Engineer: The target is a type II toxin-antitoxin system MqsA family antitoxin from Alphaproteobacteria, and the sequence may be only one domain of it. The binder is a minibinder of 88 residues.
Target sequence: METRIHPETGAMLKRDIRPQVIQYGIYRMVVDTPGWYPDEGNDGIHEMNDLDQNEATFVNLRSAYIAHLKDFRDRLNLTQEAASDLIGGGPRAFQKYESGRGQPTSAAIKLIEVLYERPDVLRILAKVNAGCEPIAA
Starting design: SNDRYRIVRLLVREAPGWFVPEATFKRAARELARRFPLEEPYLTYLPENNVLASFLFPKDFKEVEEVKRVLRRIIDEDLPGYPGVEIT

This is the structural model for those sequences.
Amino acid sequence: METRIHPETGAMLKRDIRPQVIQYGIYRMVVDTPGWYPDEGNDGIHEMNDLDQNEATFVNLRSAYIAHLKDFRDRLNLTQEAASDLIGGGPRAFQKYESGRGQPTSAAIKLIEVLYERPDVLRILAKVNAGCEPIAA
Amino acid sequence: SNDRYRIVRLLVREAPGWFVPEATFKRAARELARRFPLEEPYLTYLPENNVLASFLFPKDFKEVEEVKRVLRRIIDEDLPGYPGVEIT
């Protein structure tokens, strides 16, 4: 098997296939990724074609998560504006997420999944978002 | 450290969830190779789906700013308005 010298560090690299994790939203996949790797670890360098499957996987996970967010809103009868108000992240957050221009924070992702499974807690979140006054002593 | 090359780096961050297409990296390598003494380019896969492209030139290469302008033009054409791009 051929070896290569890392152009910047001088480290000895070998041609190998090692796992890389691709994650988007709630979705996660491991992709066996070709590259030039050190003896141990997954921190290598890649030729232009080495990342074809990583790119395809990322695009697929993003599309699947966007579809999941649309399904979430549809099942709870929420507009994008209402979902943004409910979950947070700004007044047009769900428009942004569903256009692929970003994803929710980790906390927001978890909240969405709780509501997806337990829509009855929606009333609690609506009260919190409307605000309340502290209880008078 | 690197004593052999002048290196221009293109970083594409995953937030807001874009992964720079392979075609864009290939176009960049081809266009730079036509105009400049580009040596072996390579990609580094970073955490959170970030990709760093390294474009290598001879140590005494002088036209780094022209390379950056070419890269910026390609990115603006292929990925208009994409916020997660840095060229160093």
What does the site on the target look like?

Analyst: It is a mixed surface. One helix offers Met48, Leu51 and Phe58 as greasy patches, with the acidic Asp52 and Glu55 among them. Beside it lie strand residues such as Arg4, His6, Gln20 and Tyr24, and loops carrying Pro7, Glu8, His46 and the stretch from Gly100 to Gln103. The starting binder meets this surface with its first helix, its second strand and the loop before that helix. Everything said here about structure or binding is computed; none of it has been measured.

Engineer: The first trial is p.Pro41Ala/p.Leu43Phe, two changes on the binder's second strand. How does it fare?

Analyst: It is predicted to bind far better than the start, so it becomes the working design. Pro41 had touched the target's Met48, and Ala41 makes no lasting contact. Leu43 had reached His46, Met48 and Leu51; Phe43 keeps Leu51 and the backbone pairing with His46. The binder also settles differently, bringing its Trp18 to the target's Arg101 and Gly102 and its Val20 to Phe58. Those new contacts may explain the gain, but the two changes came together and neither can claim it.

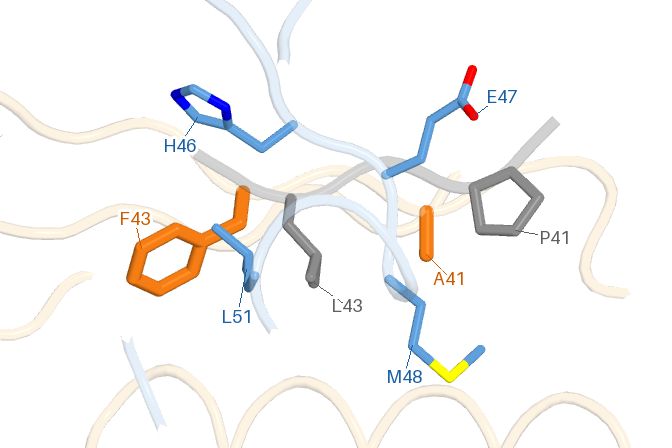
Close-up of p.Pro41Ala/p.Leu43Phe, with the old side chains gray, the new ones orange and the target's His46, Glu47, Met48 and Leu51 blue. Throughout, dashed lines are the polar contacts of just the one model drawn; the text counts only contacts that most of the models share.

Engineer: Next, p.Leu56Glu, on the binder's third strand.

Analyst: The modelled interaction gets much weaker, and the working design stays as it is. Leu56 rests against the target's Pro7, while Glu56 cannot be placed reliably by the model. A likely reason is that a charged side chain is a poor partner for a nonpolar proline.

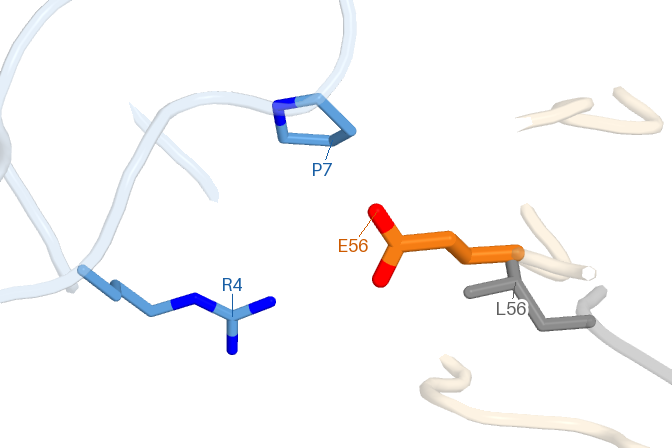
Close-up of p.Leu56Glu, with the target's Arg4 and Pro7 drawn.

Engineer: What about p.Tyr45Phe/p.Leu56Ile? Position 45 is on the second strand.

Analyst: Predicted affinity is essentially unchanged, so the pair is not carried forward. Phe45 loses Tyr45's hydrogen bond to the target's Asn54 but keeps its contacts with Gln20, His46 and Leu51. Ile56 no longer holds on to Pro7. The aromatic ring at 45 probably matters more than its hydroxyl, though a joint trial cannot rule out two effects that cancel.

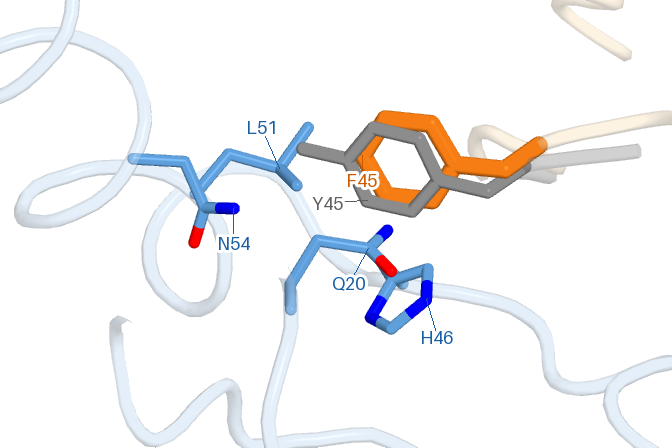
Close-up of p.Tyr45Phe, made together with p.Leu56Ile, with the target's Gln20, His46, Leu51 and Asn54 drawn.

Engineer: The next trial is p.Tyr5Phe, in the loop near the binder's start. It removes a single hydroxyl.

Analyst: It is predicted to bind far worse, and the working design is kept. The contacts at position 5 do not explain this, since both Tyr5 and Phe5 only graze the target's Pro7. The change shows elsewhere, as the binder shifts and loses Trp18's contact with Gly102, Val20's with Phe58 and Phe25's with Leu51.

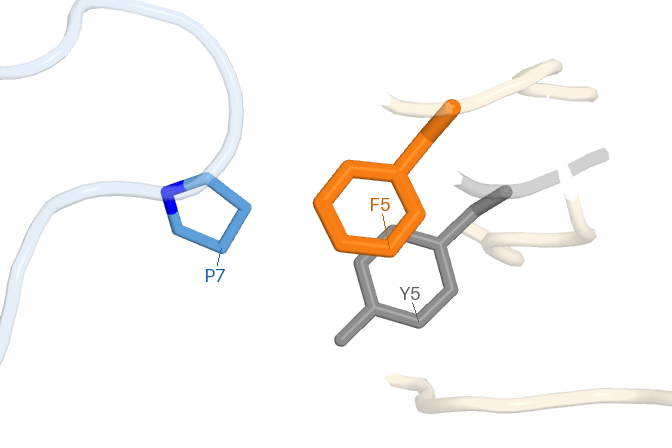
Close-up of p.Tyr5Phe, with the target's Pro7 drawn.

Engineer: And p.Lys26Gly, on the binder's first helix?

Analyst: Predicted affinity is much lower, so Lys26 stays. It lies along the target's Met48 and Leu51 and forms salt bridges with Asp52 and Glu55. Gly26 has no side chain to do either, and only brushes Met48. Losing a positive charge that faces two acids is the probable cause.

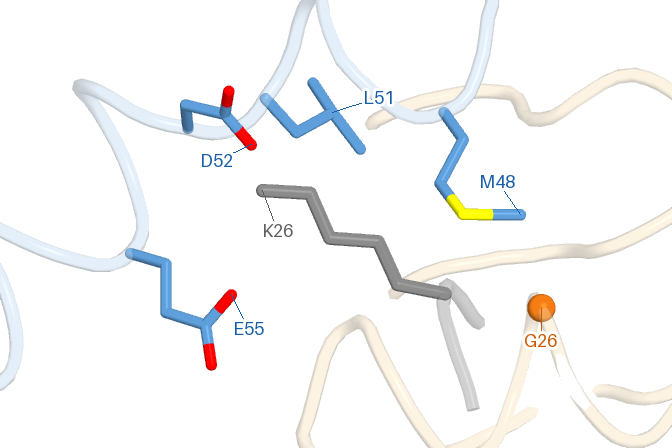
Close-up of p.Lys26Gly, with the target's Met48, Leu51, Asp52 and Glu55 drawn.

Engineer: Now p.Ser1Trp/p.Glu22Gln, one change at the first residue and one on the first helix.

Analyst: The pair is predicted to bind far worse, and the working design does not change. Trp1 moves from a faint touch of the target's Pro7 and Glu8 to firmer contact with Thr9 and Gly10. Gln22 keeps Glu22's contact with Leu51 and adds Glu55, including a hydrogen bond from its backbone. More contact at both positions does not explain a weaker result, and the trial cannot separate the two. Elsewhere, Trp18 loses Gly102 and Val20 loses Phe58.

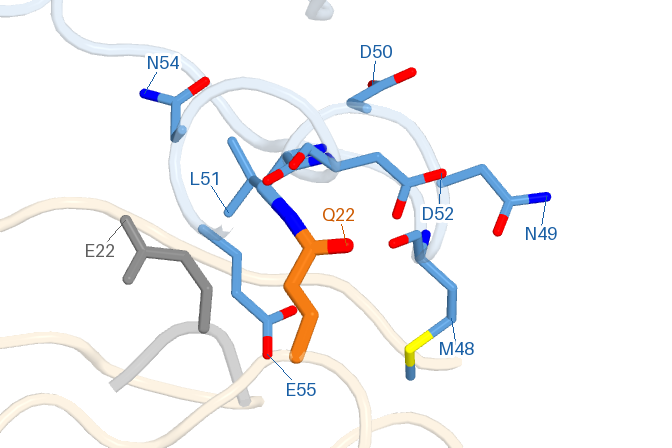
Close-up of p.Glu22Gln, made together with p.Ser1Trp, with target residues Met48 to Asp52, Asn54 and Glu55 drawn.

Engineer: The same two positions again, as p.Ser1Met/p.Glu22Ala.

Analyst: Again the modelled interaction gets much weaker, so neither change is adopted. Met1 only skims the target's Glu8 and Thr9. Ala22 gives up the contact with Leu51, leaving a backbone hydrogen bond to Glu55. Phe25 also lets go of Met48 and Leu51. The shorter side chain at 22 may contribute, but position 1 changed as well.

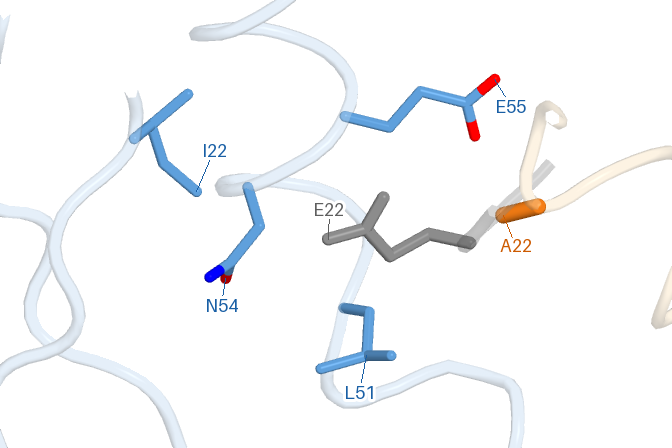
Close-up of p.Glu22Ala, made together with p.Ser1Met, with the target's Ile22, Leu51, Asn54 and Glu55 drawn.

Engineer: Next is p.Tyr42His/p.Pro47Phe, both on the second strand.

Analyst: Predicted affinity falls by a large margin, and the working design remains. Tyr42 spans the target's His6, Pro7, Glu8 and Ile45 and hydrogen-bonds to Glu8. His42 keeps only Pro7 and Ile45. Position 47 has no lasting contact before or after, so the smaller ring at 42 is the likelier culprit, though the trial does not isolate it.

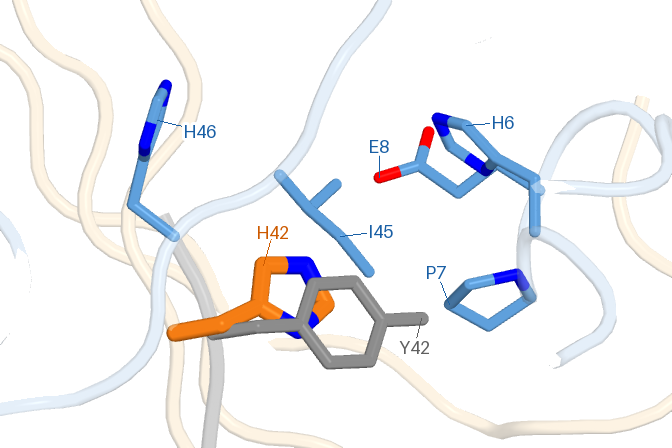
Close-up of p.Tyr42His, made together with p.Pro47Phe, with the target's His6, Pro7, Glu8, Ile45 and His46 drawn.

Engineer: What does p.Gly17Leu do, in the loop before the first helix?

Analyst: Very little: predicted affinity stays level, and Gly17 is retained. Both residues touch the target's Tyr24, Phe58 and Gln103 only lightly. Trp18 picks up Tyr24 and Ala29 picks up Met48, with no visible benefit. The added bulk seems to be tolerated here without being put to use.

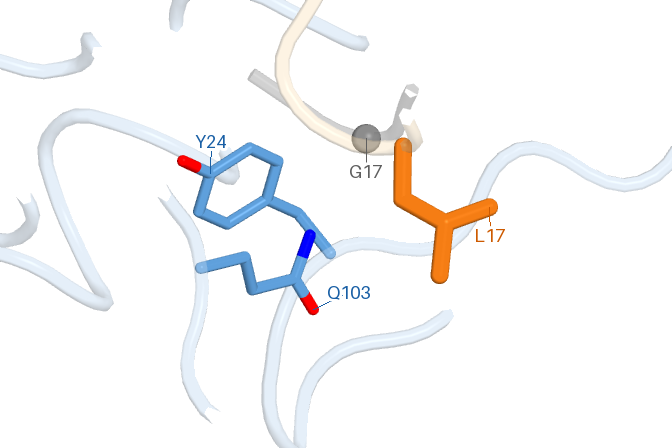
Close-up of p.Gly17Leu, with the target's Tyr24 and Gln103 drawn.

Engineer: Back on the second strand, p.Tyr45Gln.

Analyst: This one is predicted to bind far worse, so Tyr45 stays. Gln45 makes a hydrogen bond to the target's Gln20 but loses the contacts with His46 and Leu51 and the bond to Asn54. Trp18 also comes away from Arg101 and Gly102. Since Phe45 kept the ring and held level in its joint trial, the missing aromatic surface is the probable reason.

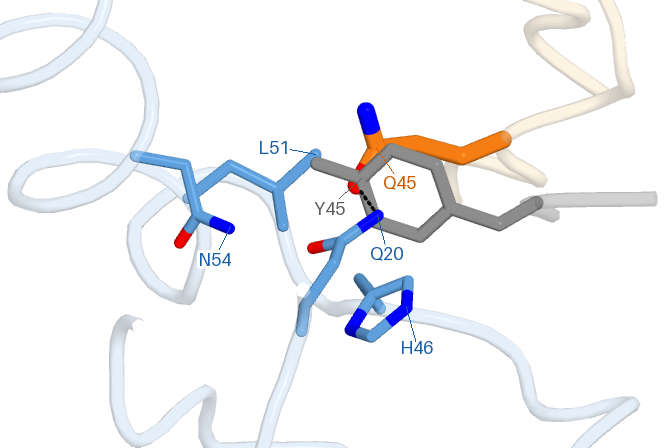
Close-up of p.Tyr45Gln, with the target's Gln20, His46, Leu51 and Asn54 drawn.

Engineer: Then p.Glu22Phe, this time as a single change.

Analyst: The modelled interaction gets much weaker, and the working design is untouched. Phe22 still meets the target's Leu51 and adds Glu55, so its own contacts do not account for the drop. Around it, Trp18 loses Gly102, Val20 loses Phe58 and Phe25 loses Met48. This trial does show position 22 to be sensitive in its own right.

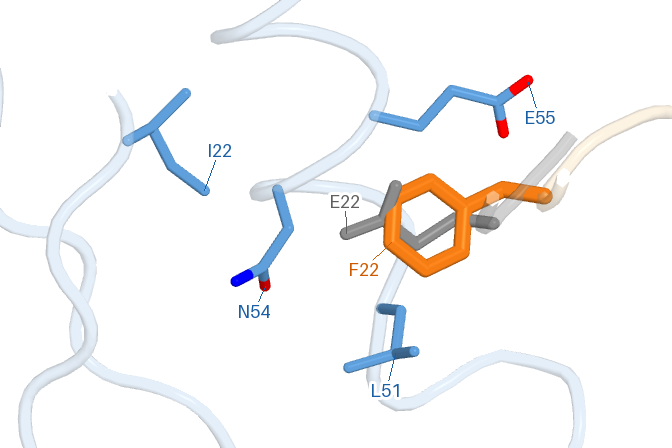
Close-up of p.Glu22Phe, with the target's Ile22, Leu51, Asn54 and Glu55 drawn.

Engineer: How about p.Phe19Met, in the loop before that helix?

Analyst: Predicted affinity barely moves, so Phe19 is kept. Either side chain makes only slight contact with the target's Phe58. Nearby, Gly17 gains a backbone hydrogen bond to Gln103 and Trp18 gains Tyr24. One large nonpolar side chain appears to stand in for another here.

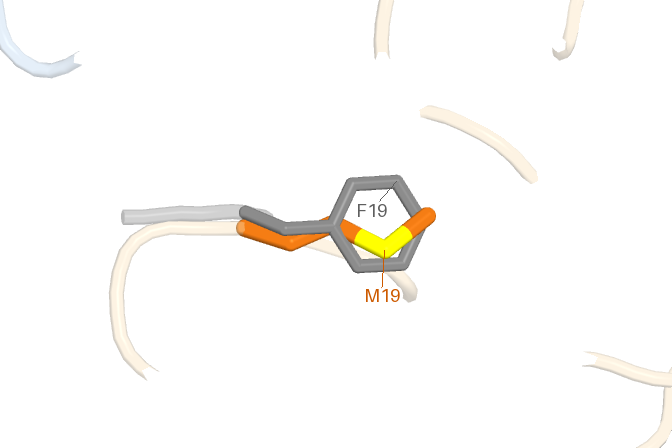
Close-up of p.Phe19Met, where no target residue is close enough to be drawn.

Engineer: Next, p.Trp18Asp/p.Phe43Leu. The second change restores the starting residue at 43.

Analyst: There is no real difference in predicted binding, and the pair is not taken up. Asp18 keeps contact with the target's Arg101 and Gly102, though the backbone hydrogen bond from 18 to Arg62 goes. Leu43 keeps both Leu51 and the backbone pairing with His46. Asp18's negative charge may suit Arg101, which would help it replace a much larger ring.

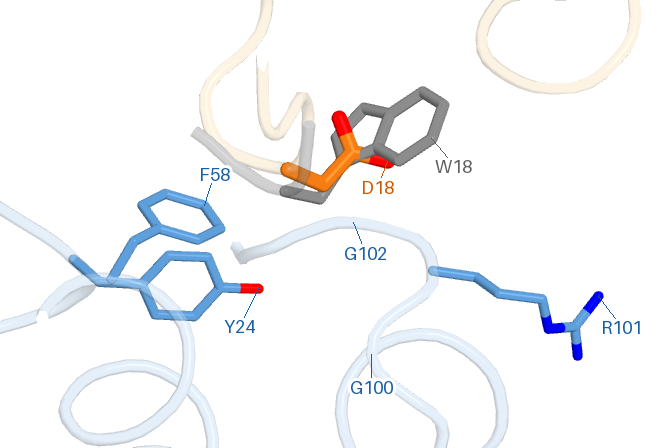
Close-up of p.Trp18Asp, made together with p.Phe43Leu, with the target's Tyr24, Phe58, Gly100, Arg101 and Gly102 drawn.

Engineer: And p.Val20Pro, in the same loop?

Analyst: It is predicted to bind better, a clear gain, and it joins the working design. Pro20 holds the same contact with the target's Phe58 that Val20 had. What is new lies beside it: Trp18 now also meets Tyr24 and Gln103, and Gly17's backbone hydrogen-bonds to Gln103. The benefit may come through these neighbors rather than from position 20 itself.

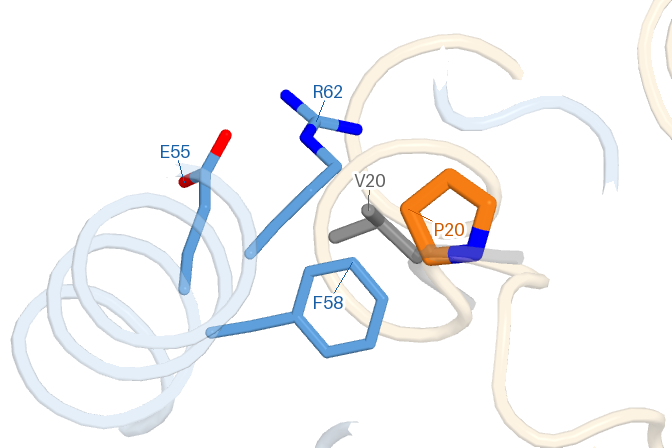
Close-up of p.Val20Pro, with the target's Glu55, Phe58 and Arg62 drawn.

Engineer: From that new working design, p.Pro20Asn.

Analyst: Predicted affinity holds steady, so Pro20 stays. Asn20 keeps the contact with the target's Phe58, and no other contact changes. Proline therefore does not look essential at this position, and a polar side chain seems acceptable.

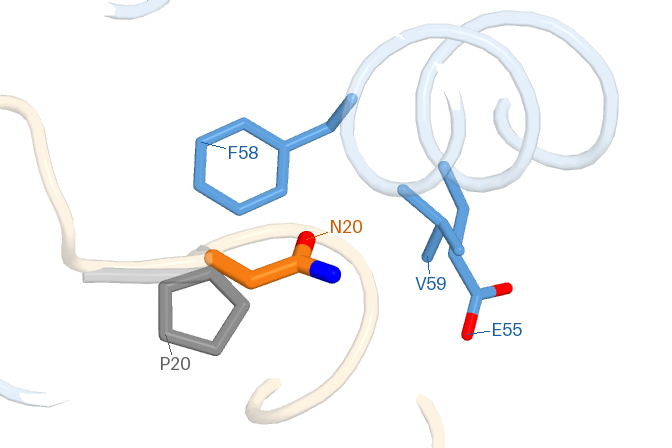
Close-up of p.Pro20Asn, with the target's Glu55, Phe58 and Val59 drawn.

Engineer: Next comes p.Trp18Tyr/p.Glu22Ala.

Analyst: The pair is predicted to bind far worse and is left out. Trp18 spans the target's Tyr24, Arg101, Gly102 and Gln103, whereas Tyr18 just grazes Tyr24 and Phe58. Ala22 loses Leu51 and Asn54 and hardly reaches Glu55. Both smaller side chains give up contact, so the loss cannot be assigned to one of them.

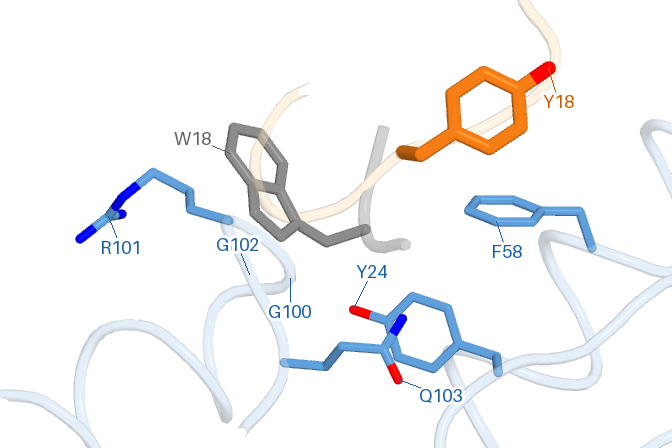
Close-up of p.Trp18Tyr, made together with p.Glu22Ala, with the target's Tyr24, Phe58 and Gly100 to Gln103 drawn.

Engineer: Position 19 again, now p.Phe19Leu.

Analyst: Predicted affinity is lower, plainly but not drastically, and Phe19 remains. Leu19 touches the target's Phe58 as lightly as Phe19 does, and adds a faint touch of Arg62. Meanwhile Trp18 loses Gln103 and Glu22 loses Glu55. Those neighboring losses may matter, as position 19 itself shows little reason for the drop.

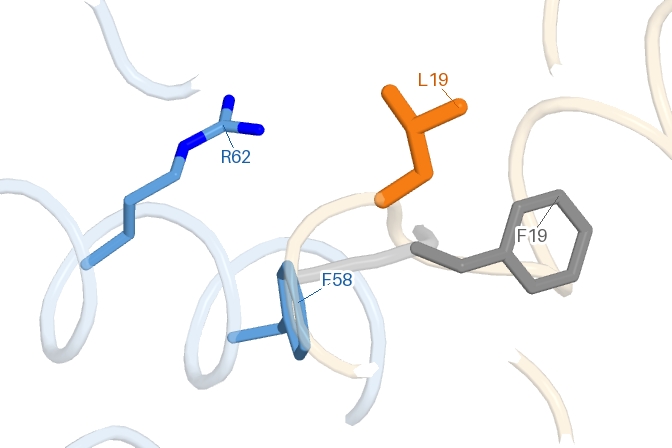
Close-up of p.Phe19Leu, with the target's Phe58 and Arg62 drawn.

Engineer: What of p.Asn2Tyr/p.Ile7Val, near the start of the chain and on the first strand?

Analyst: Predicted binding is much as before, so neither change is kept. Tyr2 goes from grazing the target's Pro7 to resting on Ile5, Thr9 and Gly10. Val7 still meets Glu8, as Ile7 does. The extra contact from Tyr2 brings no predicted gain, for reasons the contacts do not show.

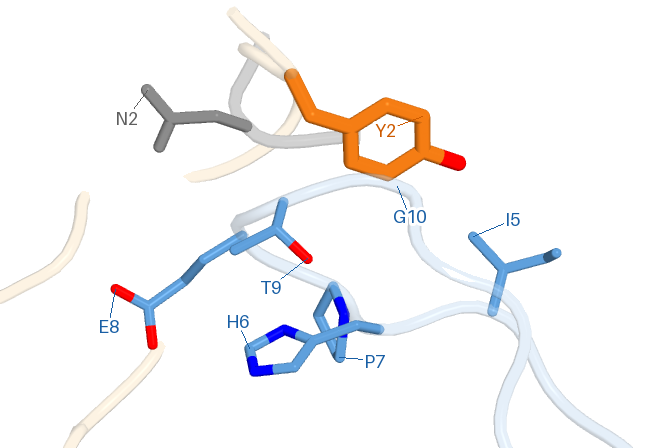
Close-up of p.Asn2Tyr, made together with p.Ile7Val, with target residues Ile5 to Gly10 drawn.

Engineer: And p.Ile7Tyr?

Analyst: This too leaves predicted affinity where it was, and Ile7 stays. Tyr7 keeps the contact with the target's Glu8 and adds a side-chain hydrogen bond to the backbone of Pro7. That polar gain seems to count for little.

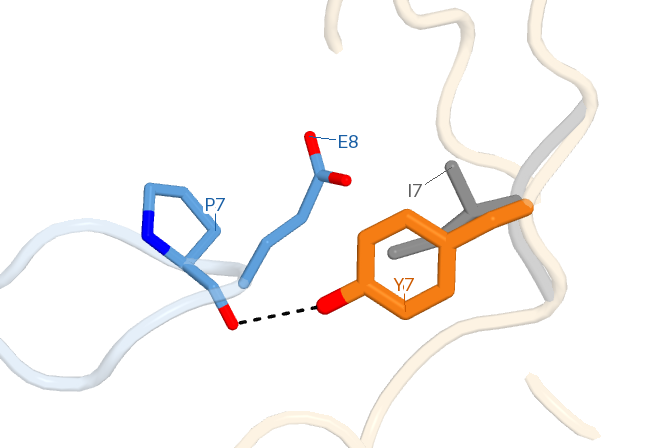
Close-up of p.Ile7Tyr, with the target's Pro7 and Glu8 drawn.

Engineer: That was the last trial. Which design comes out on top?

Analyst: The one carrying p.Val20Pro/p.Pro41Ala/p.Leu43Phe, which is predicted to bind far better than the start.
Final design: SNDRYRIVRLLVREAPGWFPPEATFKRAARELARRFPLEEAYFTYLPENNVLASFLFPKDFKEVEEVKRVLRRIIDEDLPGYPGVEIT

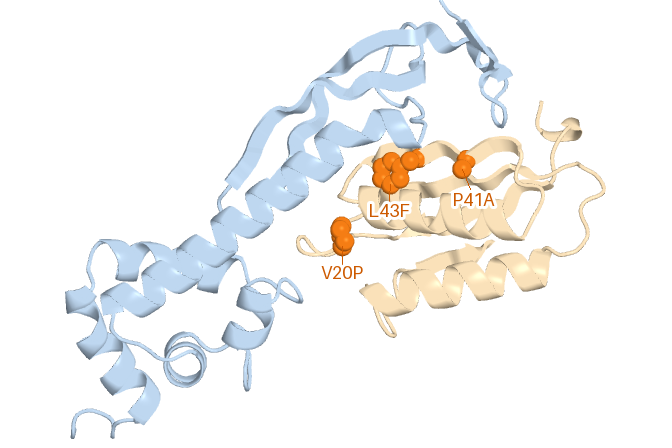
The whole final complex, with the target pale blue, the binder pale orange and the side chains that differ from the start as orange spheres.

Engineer: So what does this target want from a binder?

Analyst: The predictions favor a positive side chain at binder position 26, facing the target's Asp52 and Glu55, since glycine there costs a great deal. They favor an aromatic ring at 45, against His46 and Leu51; phenylalanine seems to serve, glutamine does not. Tyrosine looks best at 42, where it reaches His6, Pro7, Glu8 and Ile45, although histidine was tried only alongside another change.

Position 56 suits a nonpolar residue near Pro7, and a charge there is best avoided. Glu22 and Tyr5 are worth leaving alone: phenylalanine alone is costly at either, and alanine and glutamine at 22 fared badly in joint trials, yet the contacts do not say why.

The loop is more forgiving. Proline or asparagine works at 20, and methionine matches phenylalanine at 19 where leucine falls short. At 18, tryptophan makes broad contact with Tyr24 and the Gly100 to Gln103 loop, but aspartate held level in a joint trial, so the ring is not proven necessary. Position 7 accepts isoleucine or tyrosine, and probably valine. At 41 and 43, alanine with phenylalanine is the favored pair, with the credit between them unsettled. Added contact alone is a poor guide, as several changes that gained it were not predicted to bind any better.